# Tuning a nanobody against a lysozyme inhibitor

The target is a lysozyme inhibitor from Rhodobacterales, possibly one domain of a larger protein. The binding site spans several strands and their neighboring loops.

Target sequence: MKYALTLLTLAGTPAVAQTLDLACTGTAPDWSLTLNGETVEFDYRRTSDLTLMLDTPAVGEAAPRALTLIGRGDSAILILEKTDACRFGTDAGGYDAMVLTQRGETPVLLTGCCLS

Starting nanobody: QVQLQESGGGLVQAGGSLRLSCAASGYTFGIKLTGWYRQAPGKEREFVAAITHKDFPVYADSVKGRFTISRDNAKNTVYLQMNSLKPEDTAVYYCAAKSSLRTDDYYWGQGTQVTVSS

Predicted structure:
Amino acid sequence: MKYALTLLTLAGTPAVAQTLDLACTGTAPDWSLTLNGETVEFDYRRTSDLTLMLDTPAVGEAAPRALTLIGRGDSAILILEKTDACRFGTDAGGYDAMVLTQRGETPVLLTGCCLS
Amino acid sequence: QVQLQESGGGLVQAGGSLRLSCAASGYTFGIKLTGWYRQAPGKEREFVAAITHKDFPVYADSVKGRFTISRDNAKNTVYLQMNSLKPEDTAVYYCAAKSSLRTDDYYWGQGTQVTVSS
């Protein structure tokens, strides 16, 4: 019996680009963050340009999820969970937002809201 | 402490266009989001569109592709360009603003009537 090795070549399938556009804010302290495609502008004490590198869902859950944001000498993790507590309108919900970052000597965890 | 003044409402034929304006005055530095609600007779007030202080727009599904929200930061004014108007867009349009997305502390304008005739 001859063994036939079938080489299955996968034609390159286009990657399904998931885009999530967000505008986030918090107060006390003031901070803001925008996500457009993979481009991030993060403003806390200074403005930083970051790139969305990873989108990591919670293990075994639909939410929350963590967005890993990386820039030149700078980084943040944005954690999102859908909520009715962050809103403009009855049908347009938003996200609770947490941002873990370091903008000085001590890491900080910022809280706020995002709209998509 | 914040006052919102709408303008630009009126009567228009179906398929026509209107541009609404919302001028903000008073203590505007803390406003994070400004937008539009509408209320037709006998219906609940419904969300139309909003824009953040970082120029991020959000739209209700019923108006996507027809309405465009924008801001002029120098004039503290938000605009709603309404194209391809339908009779079901007939409502009083209210400008609304928030200083925090987490609370229900809206500032409201007085409303402007939009009437779309068939």

Numbering runs sequentially along each chain, without an antibody scheme. Structures and outcomes are all computed, with effects judged by comparing predicted interfaces rather than by measurement. Each candidate adds one mutation to the template, the best nanobody so far.

## 1. Ser99 to Glu

Q: Ser99 in CDR3 has no steady contact with the target. What happens to binding if it becomes Glu?

A: Predicted binding stays put. Glu finds no lasting partner either, which probably explains the indifference. The template is unchanged.

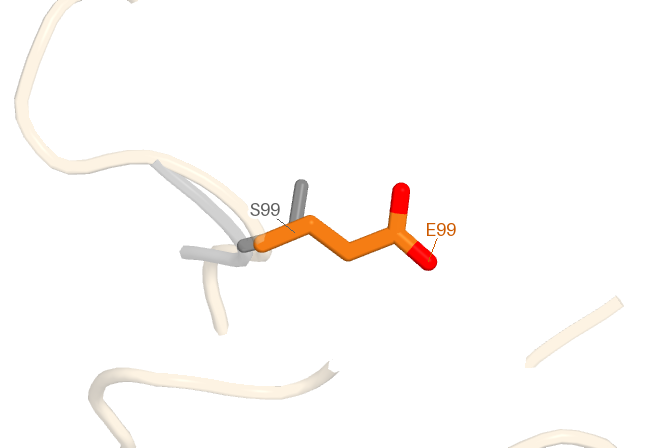
Ser99 to Glu, with the old side chain gray and the new one orange; target residues, blue in these close-ups, are too distant to appear. Each close-up shows one of several predicted models, with close polar atoms joined by dashes; the description keeps to bonds found in a majority of the models.

## 2. Phe56 to His

Q: Phe56 in CDR2 rests against target Asp21, Leu22, Ala23 and Ser116. Does His enhance affinity, reduce it or leave it alone?

A: It reduces predicted affinity, and no reliable pose emerges. The smaller, more polar ring likely covers this patch less well.

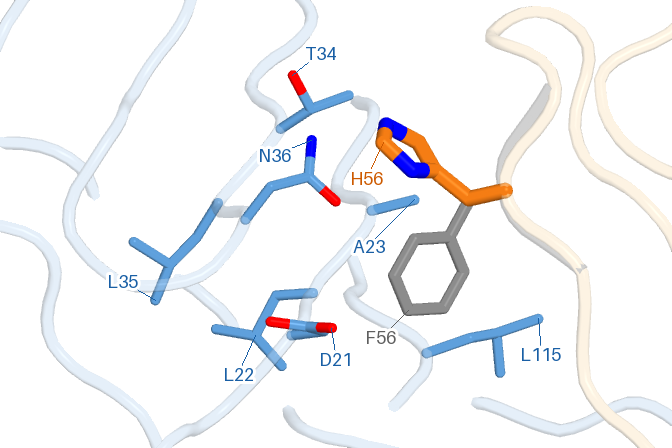
Phe56 to His, overlaid on the template's pose near target Asp21, Leu22 and Ala23.

## 3. Thr52 to Tyr

Q: Thr52 in CDR2 only grazes target Ala23. Does Tyr make the nanobody bind better?

A: No, it is predicted to bind worse, with an uncertain placement. There may be too little room for an aromatic ring.

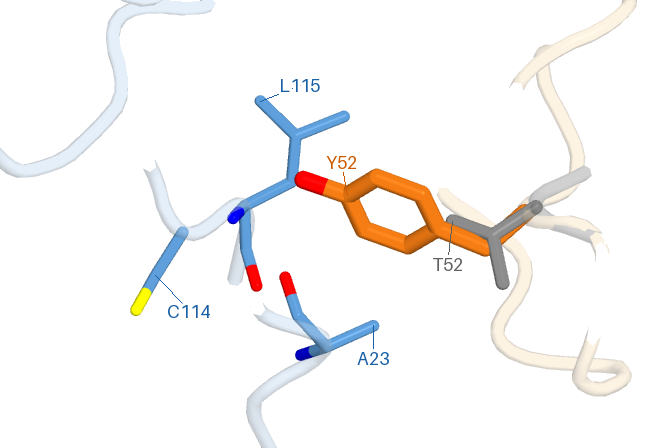
Thr52 to Tyr, overlaid on the template's pose near target Ala23, Cys114 and Leu115.

## 4. Leu33 to Ser

Q: Leu33 in CDR1 sits against target Phe88 and Leu115. What happens with Ser there?

A: Predicted binding decreases, and the complex has no dependable arrangement. A polar hydroxyl is probably poor company for these hydrophobic neighbors.

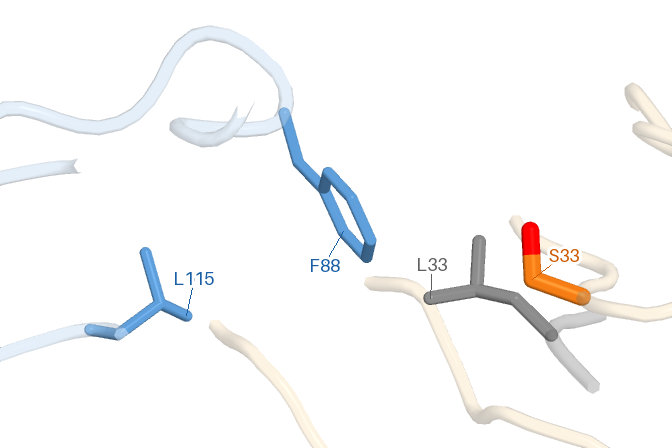
Leu33 to Ser beside target Phe88 and Leu115.

## 5. Arg102 to Pro

Q: Arg102 in CDR3 forms a salt bridge with target Asp96, hydrogen-bonds to the Gly112 backbone and touches Cys113. How would you classify Pro here?

A: Affinity-reducing, by prediction, with no settled pose. Pro has neither a charge nor a hydrogen-bond donor, so it likely forfeits the polar anchoring.

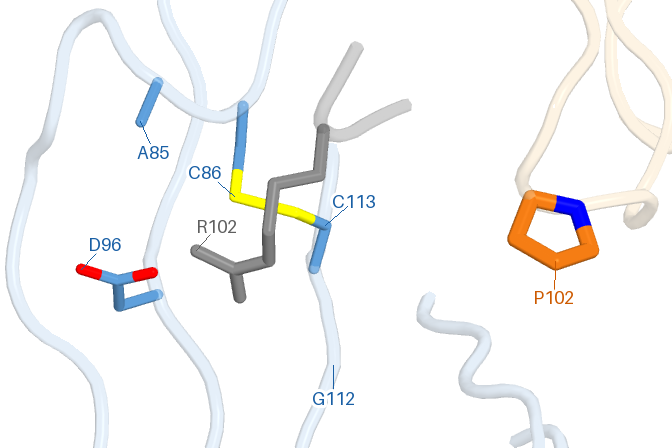
Arg102 to Pro, overlaid on the template's pose near target Asp96, Gly112 and Cys113.

## 6. Leu101 to Trp

Q: Leu101 in CDR3 shares a backbone hydrogen bond with target Arg87 and nestles against Cys113 and Leu115. Does Trp improve binding?

A: No, modelled binding is worse and the docking is uncertain. Trp is hydrophobic too, but its shape may not suit the space Leu fills.

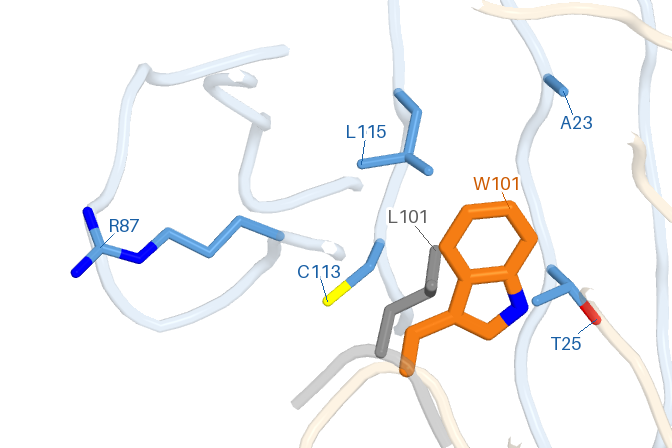
Leu101 to Trp near target Arg87, Cys113 and Leu115.

## 7. Asp104 to Glu

Q: Asp104 in CDR3 makes a salt bridge with target Arg87. What does switching to Glu do?

A: Predicted binding stays about the same, so the template keeps Asp. The bridge survives, suggesting that this flexible pairing can absorb an extra methylene.

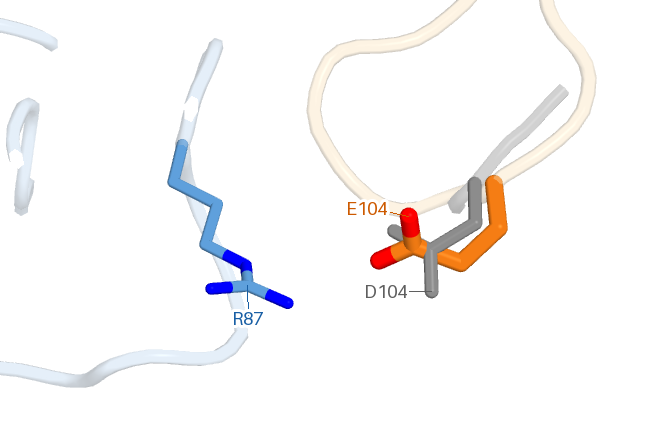
Asp104 to Glu beside target Arg87.

## 8. Thr52 to Ala

Q: Thr52 makes only glancing contact with target Ala23. Is Ala enhancing, reducing or neutral?

A: Neutral in the prediction, so Thr stays. Ala brushes target Ala23 and Leu115, while nanobody His53 gains contact with target Ala23 and Cys24, including a hydrogen bond to the latter's backbone. Small side chains seem acceptable here, though the added contacts bring no clear benefit.

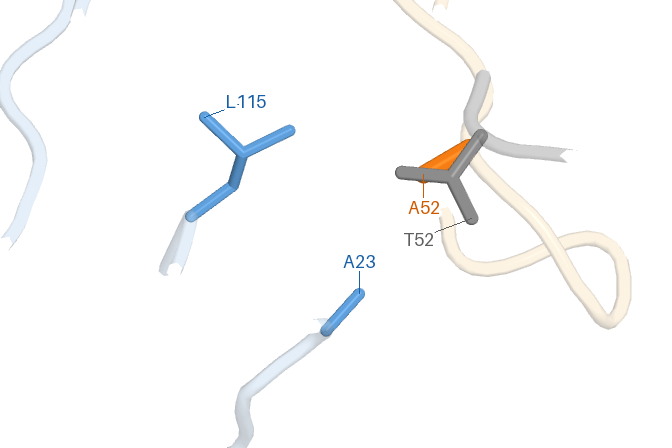
Thr52 to Ala near target Ala23 and Leu115.

## 9. Lys54 to Arg

Q: Lys54 in CDR2 leans on target Ser32 and forms a salt bridge with Asp43. Does Arg bind better?

A: No, predicted binding falls, and the pose is unreliable. The charge is conserved, so the broader guanidinium group may simply fit less well.

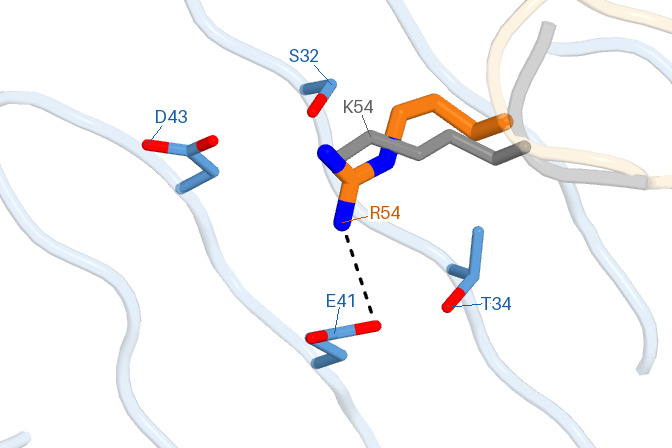
Lys54 to Arg near target Ser32, Glu41 and Asp43.

## 10. Thr52 to Arg

Q: What happens if Thr52, lightly touching target Ala23, becomes Arg?

A: Predicted binding drops sharply, with no convincing pose. Taken with Tyr and Ala, this suggests a cramped position, where burying a charge could add to the cost.

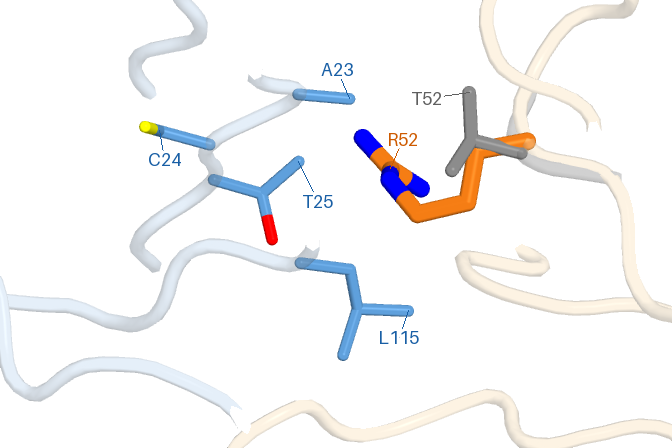
Thr52 to Arg, overlaid on the template's pose near target Ala23, Cys24, Thr25 and Leu115.

## 11. Arg102 to Tyr

Q: Arg102 engages target Asp96, Gly112 and Cys113. How does Tyr in its place classify?

A: As reducing predicted affinity, with the nanobody's position left in doubt. Tyr can donate a hydrogen bond but, like Pro, cannot form a salt bridge, which points to the charge as important.

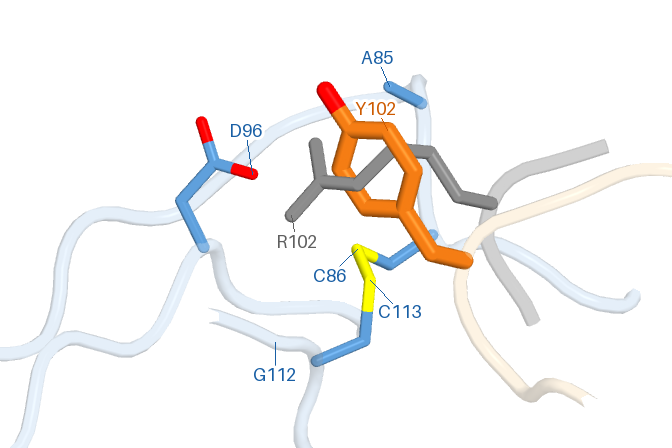
Arg102 to Tyr near target Asp96, Gly112 and Cys113.

## 12. Gly35 to Tyr

Q: Gly35 in CDR1 just reaches target Phe88. Does Tyr strengthen binding?

A: No, binding is predicted to be far worse, and no trustworthy pose appears. Having no side chain here probably leaves the space that Phe88 needs.

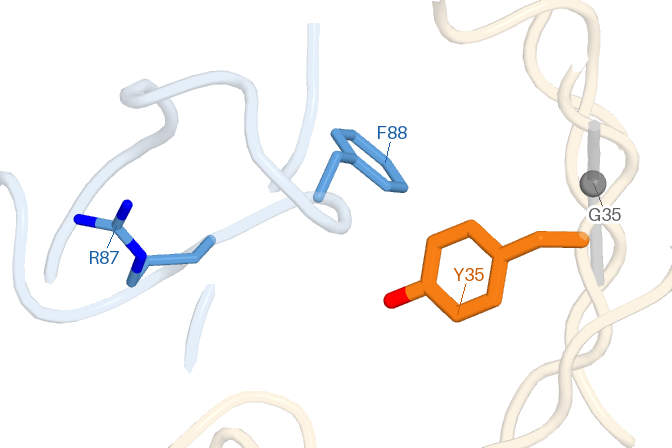
Gly35 to Tyr near target Arg87 and Phe88.

## 13. Lys98 to Thr

Q: Lys98 in CDR3 hydrogen-bonds to the backbone of target Arg87 and lies against Phe88. What happens with Thr?

A: Predicted binding increases, and this candidate becomes the template. Thr gives up the hydrogen bond but still touches Phe88. In the nanobody framework, Tyr37 gains a hydrogen bond to the Phe88 backbone and Phe47 reaches target Thr90. A shorter, uncharged side chain may let this target loop settle more comfortably.

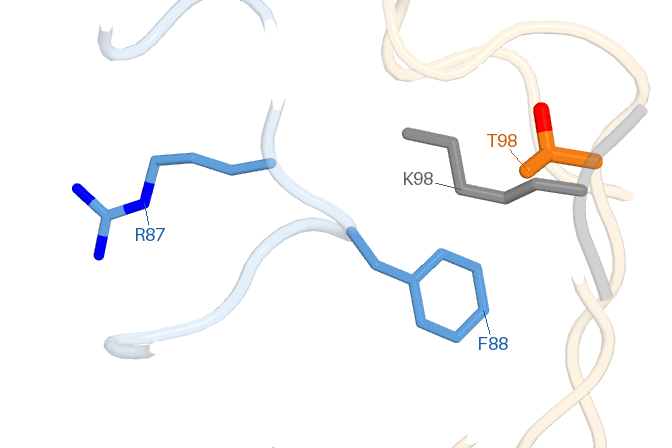
Lys98 to Thr beside target Arg87 and Phe88.

## 14. Leu33 to Val

Q: In the Thr98 template, Leu33 contacts target Phe88 and Leu115. Is Val enhancing, reducing or neutral?

A: Strongly affinity-enhancing in the prediction, so Val33 joins Thr98 in the template. Val keeps both partners, and nanobody Lys32 now meets target Thr25, although the contacts just gained by Tyr37 and Phe47 disappear. The contacts alone do not explain so large a gain. Perhaps Val fits more snugly while keeping the hydrophobic character that Ser lacks.

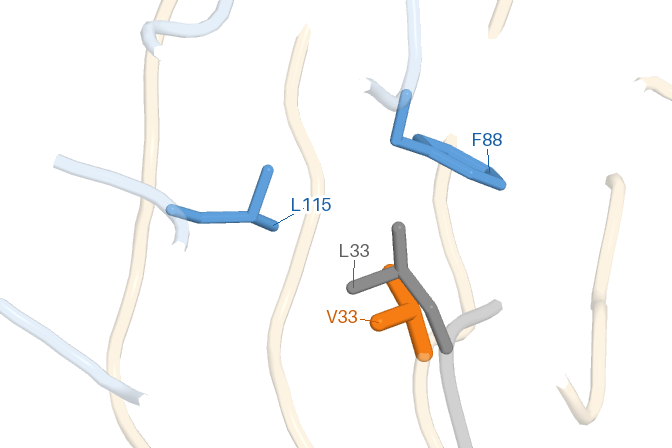
Leu33 to Val beside target Phe88 and Leu115.

## 15. Leu101 to Met

Q: Leu101 touches target Cys113 and Leu115 and pairs backbones with Arg87. Does Met improve on it?

A: No, predicted binding is worse, so Leu stays. Met preserves those interactions, while nanobody Phe47 reaches target Thr90 and nanobody Tyr106 hydrogen-bonds to the Phe88 backbone. These contacts leave the decline unexplained, but with Trp also losing, Leu's branched shape may matter.

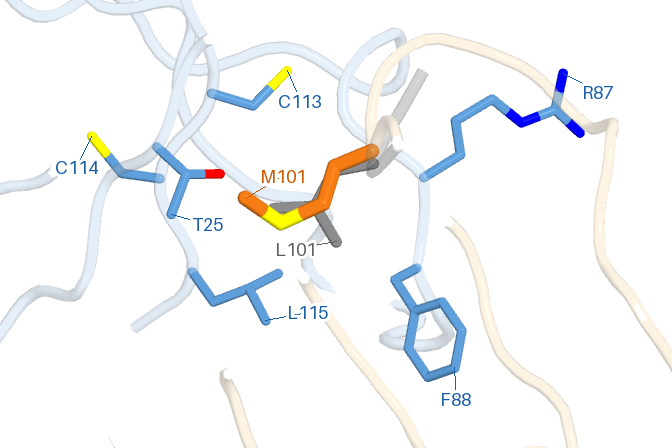
Leu101 to Met near target Arg87, Phe88, Cys113 and Leu115.

## 16. Gly35 to Pro

Q: Gly35 sits at the edge of contact with target Phe88. What happens to binding with Pro?

A: It falls steeply in the prediction. Pro skims target Leu115, and nanobody Phe56 picks up target Thr34. However, nanobody Val33 loses Leu115, and both Tyr37 and Phe47 stop packing against Phe88. As with Tyr, added bulk probably disturbs the seat for Phe88, and Pro may also strain the backbone.

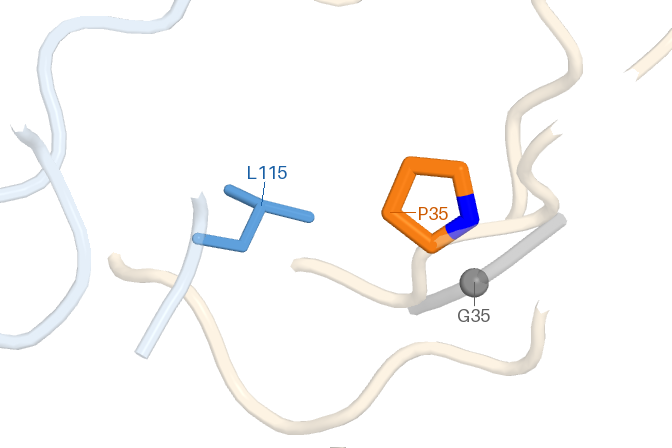
Gly35 to Pro near target Leu115, with the template overlaid on the new pose.

## What this target wants

The best design carries Lys98 to Thr and Leu33 to Val. Its predicted binding is far better than the starting nanobody's, though the modelled interface is only moderately confident.

Final nanobody: QVQLQESGGGLVQAGGSLRLSCAASGYTFGIKVTGWYRQAPGKEREFVAAITHKDFPVYADSVKGRFTISRDNAKNTVYLQMNSLKPEDTAVYYCAATSSLRTDDYYWGQGTQVTVSS

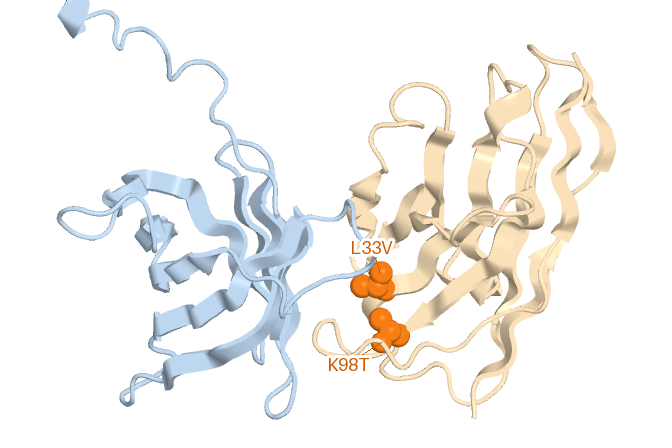
The final complex, with the target pale blue, the nanobody pale orange and the mutated side chains as orange spheres.

The predictions favor a close-fitting, largely hydrophobic cradle for target Phe88, built from nanobody Val33, Tyr37, Phe47, Ala50, Thr98 and Tyr106. Compact side chains do best at 33 and 98, with Gly at 35 leaving room. Nanobody Val33, Val58 and Leu101 cover target Leu115, while Phe56 lies across the patch around target Leu22 and Ala23.

Around that core, the predictions favor matched charges: nanobody Lys54 for target Asp43, Arg102 for target Asp96, and Asp or Glu at 104 for target Arg87. Nanobody Lys32 also pairs with target Asp30 in the final model.

They argue against bulk at nanobody positions 35 and 52, more polar replacements at 33 and 56, and losing the charge at 102. Even conservative swaps at Lys54 and Leu101 lower predicted binding, and extra contacts alone do not guarantee a better candidate.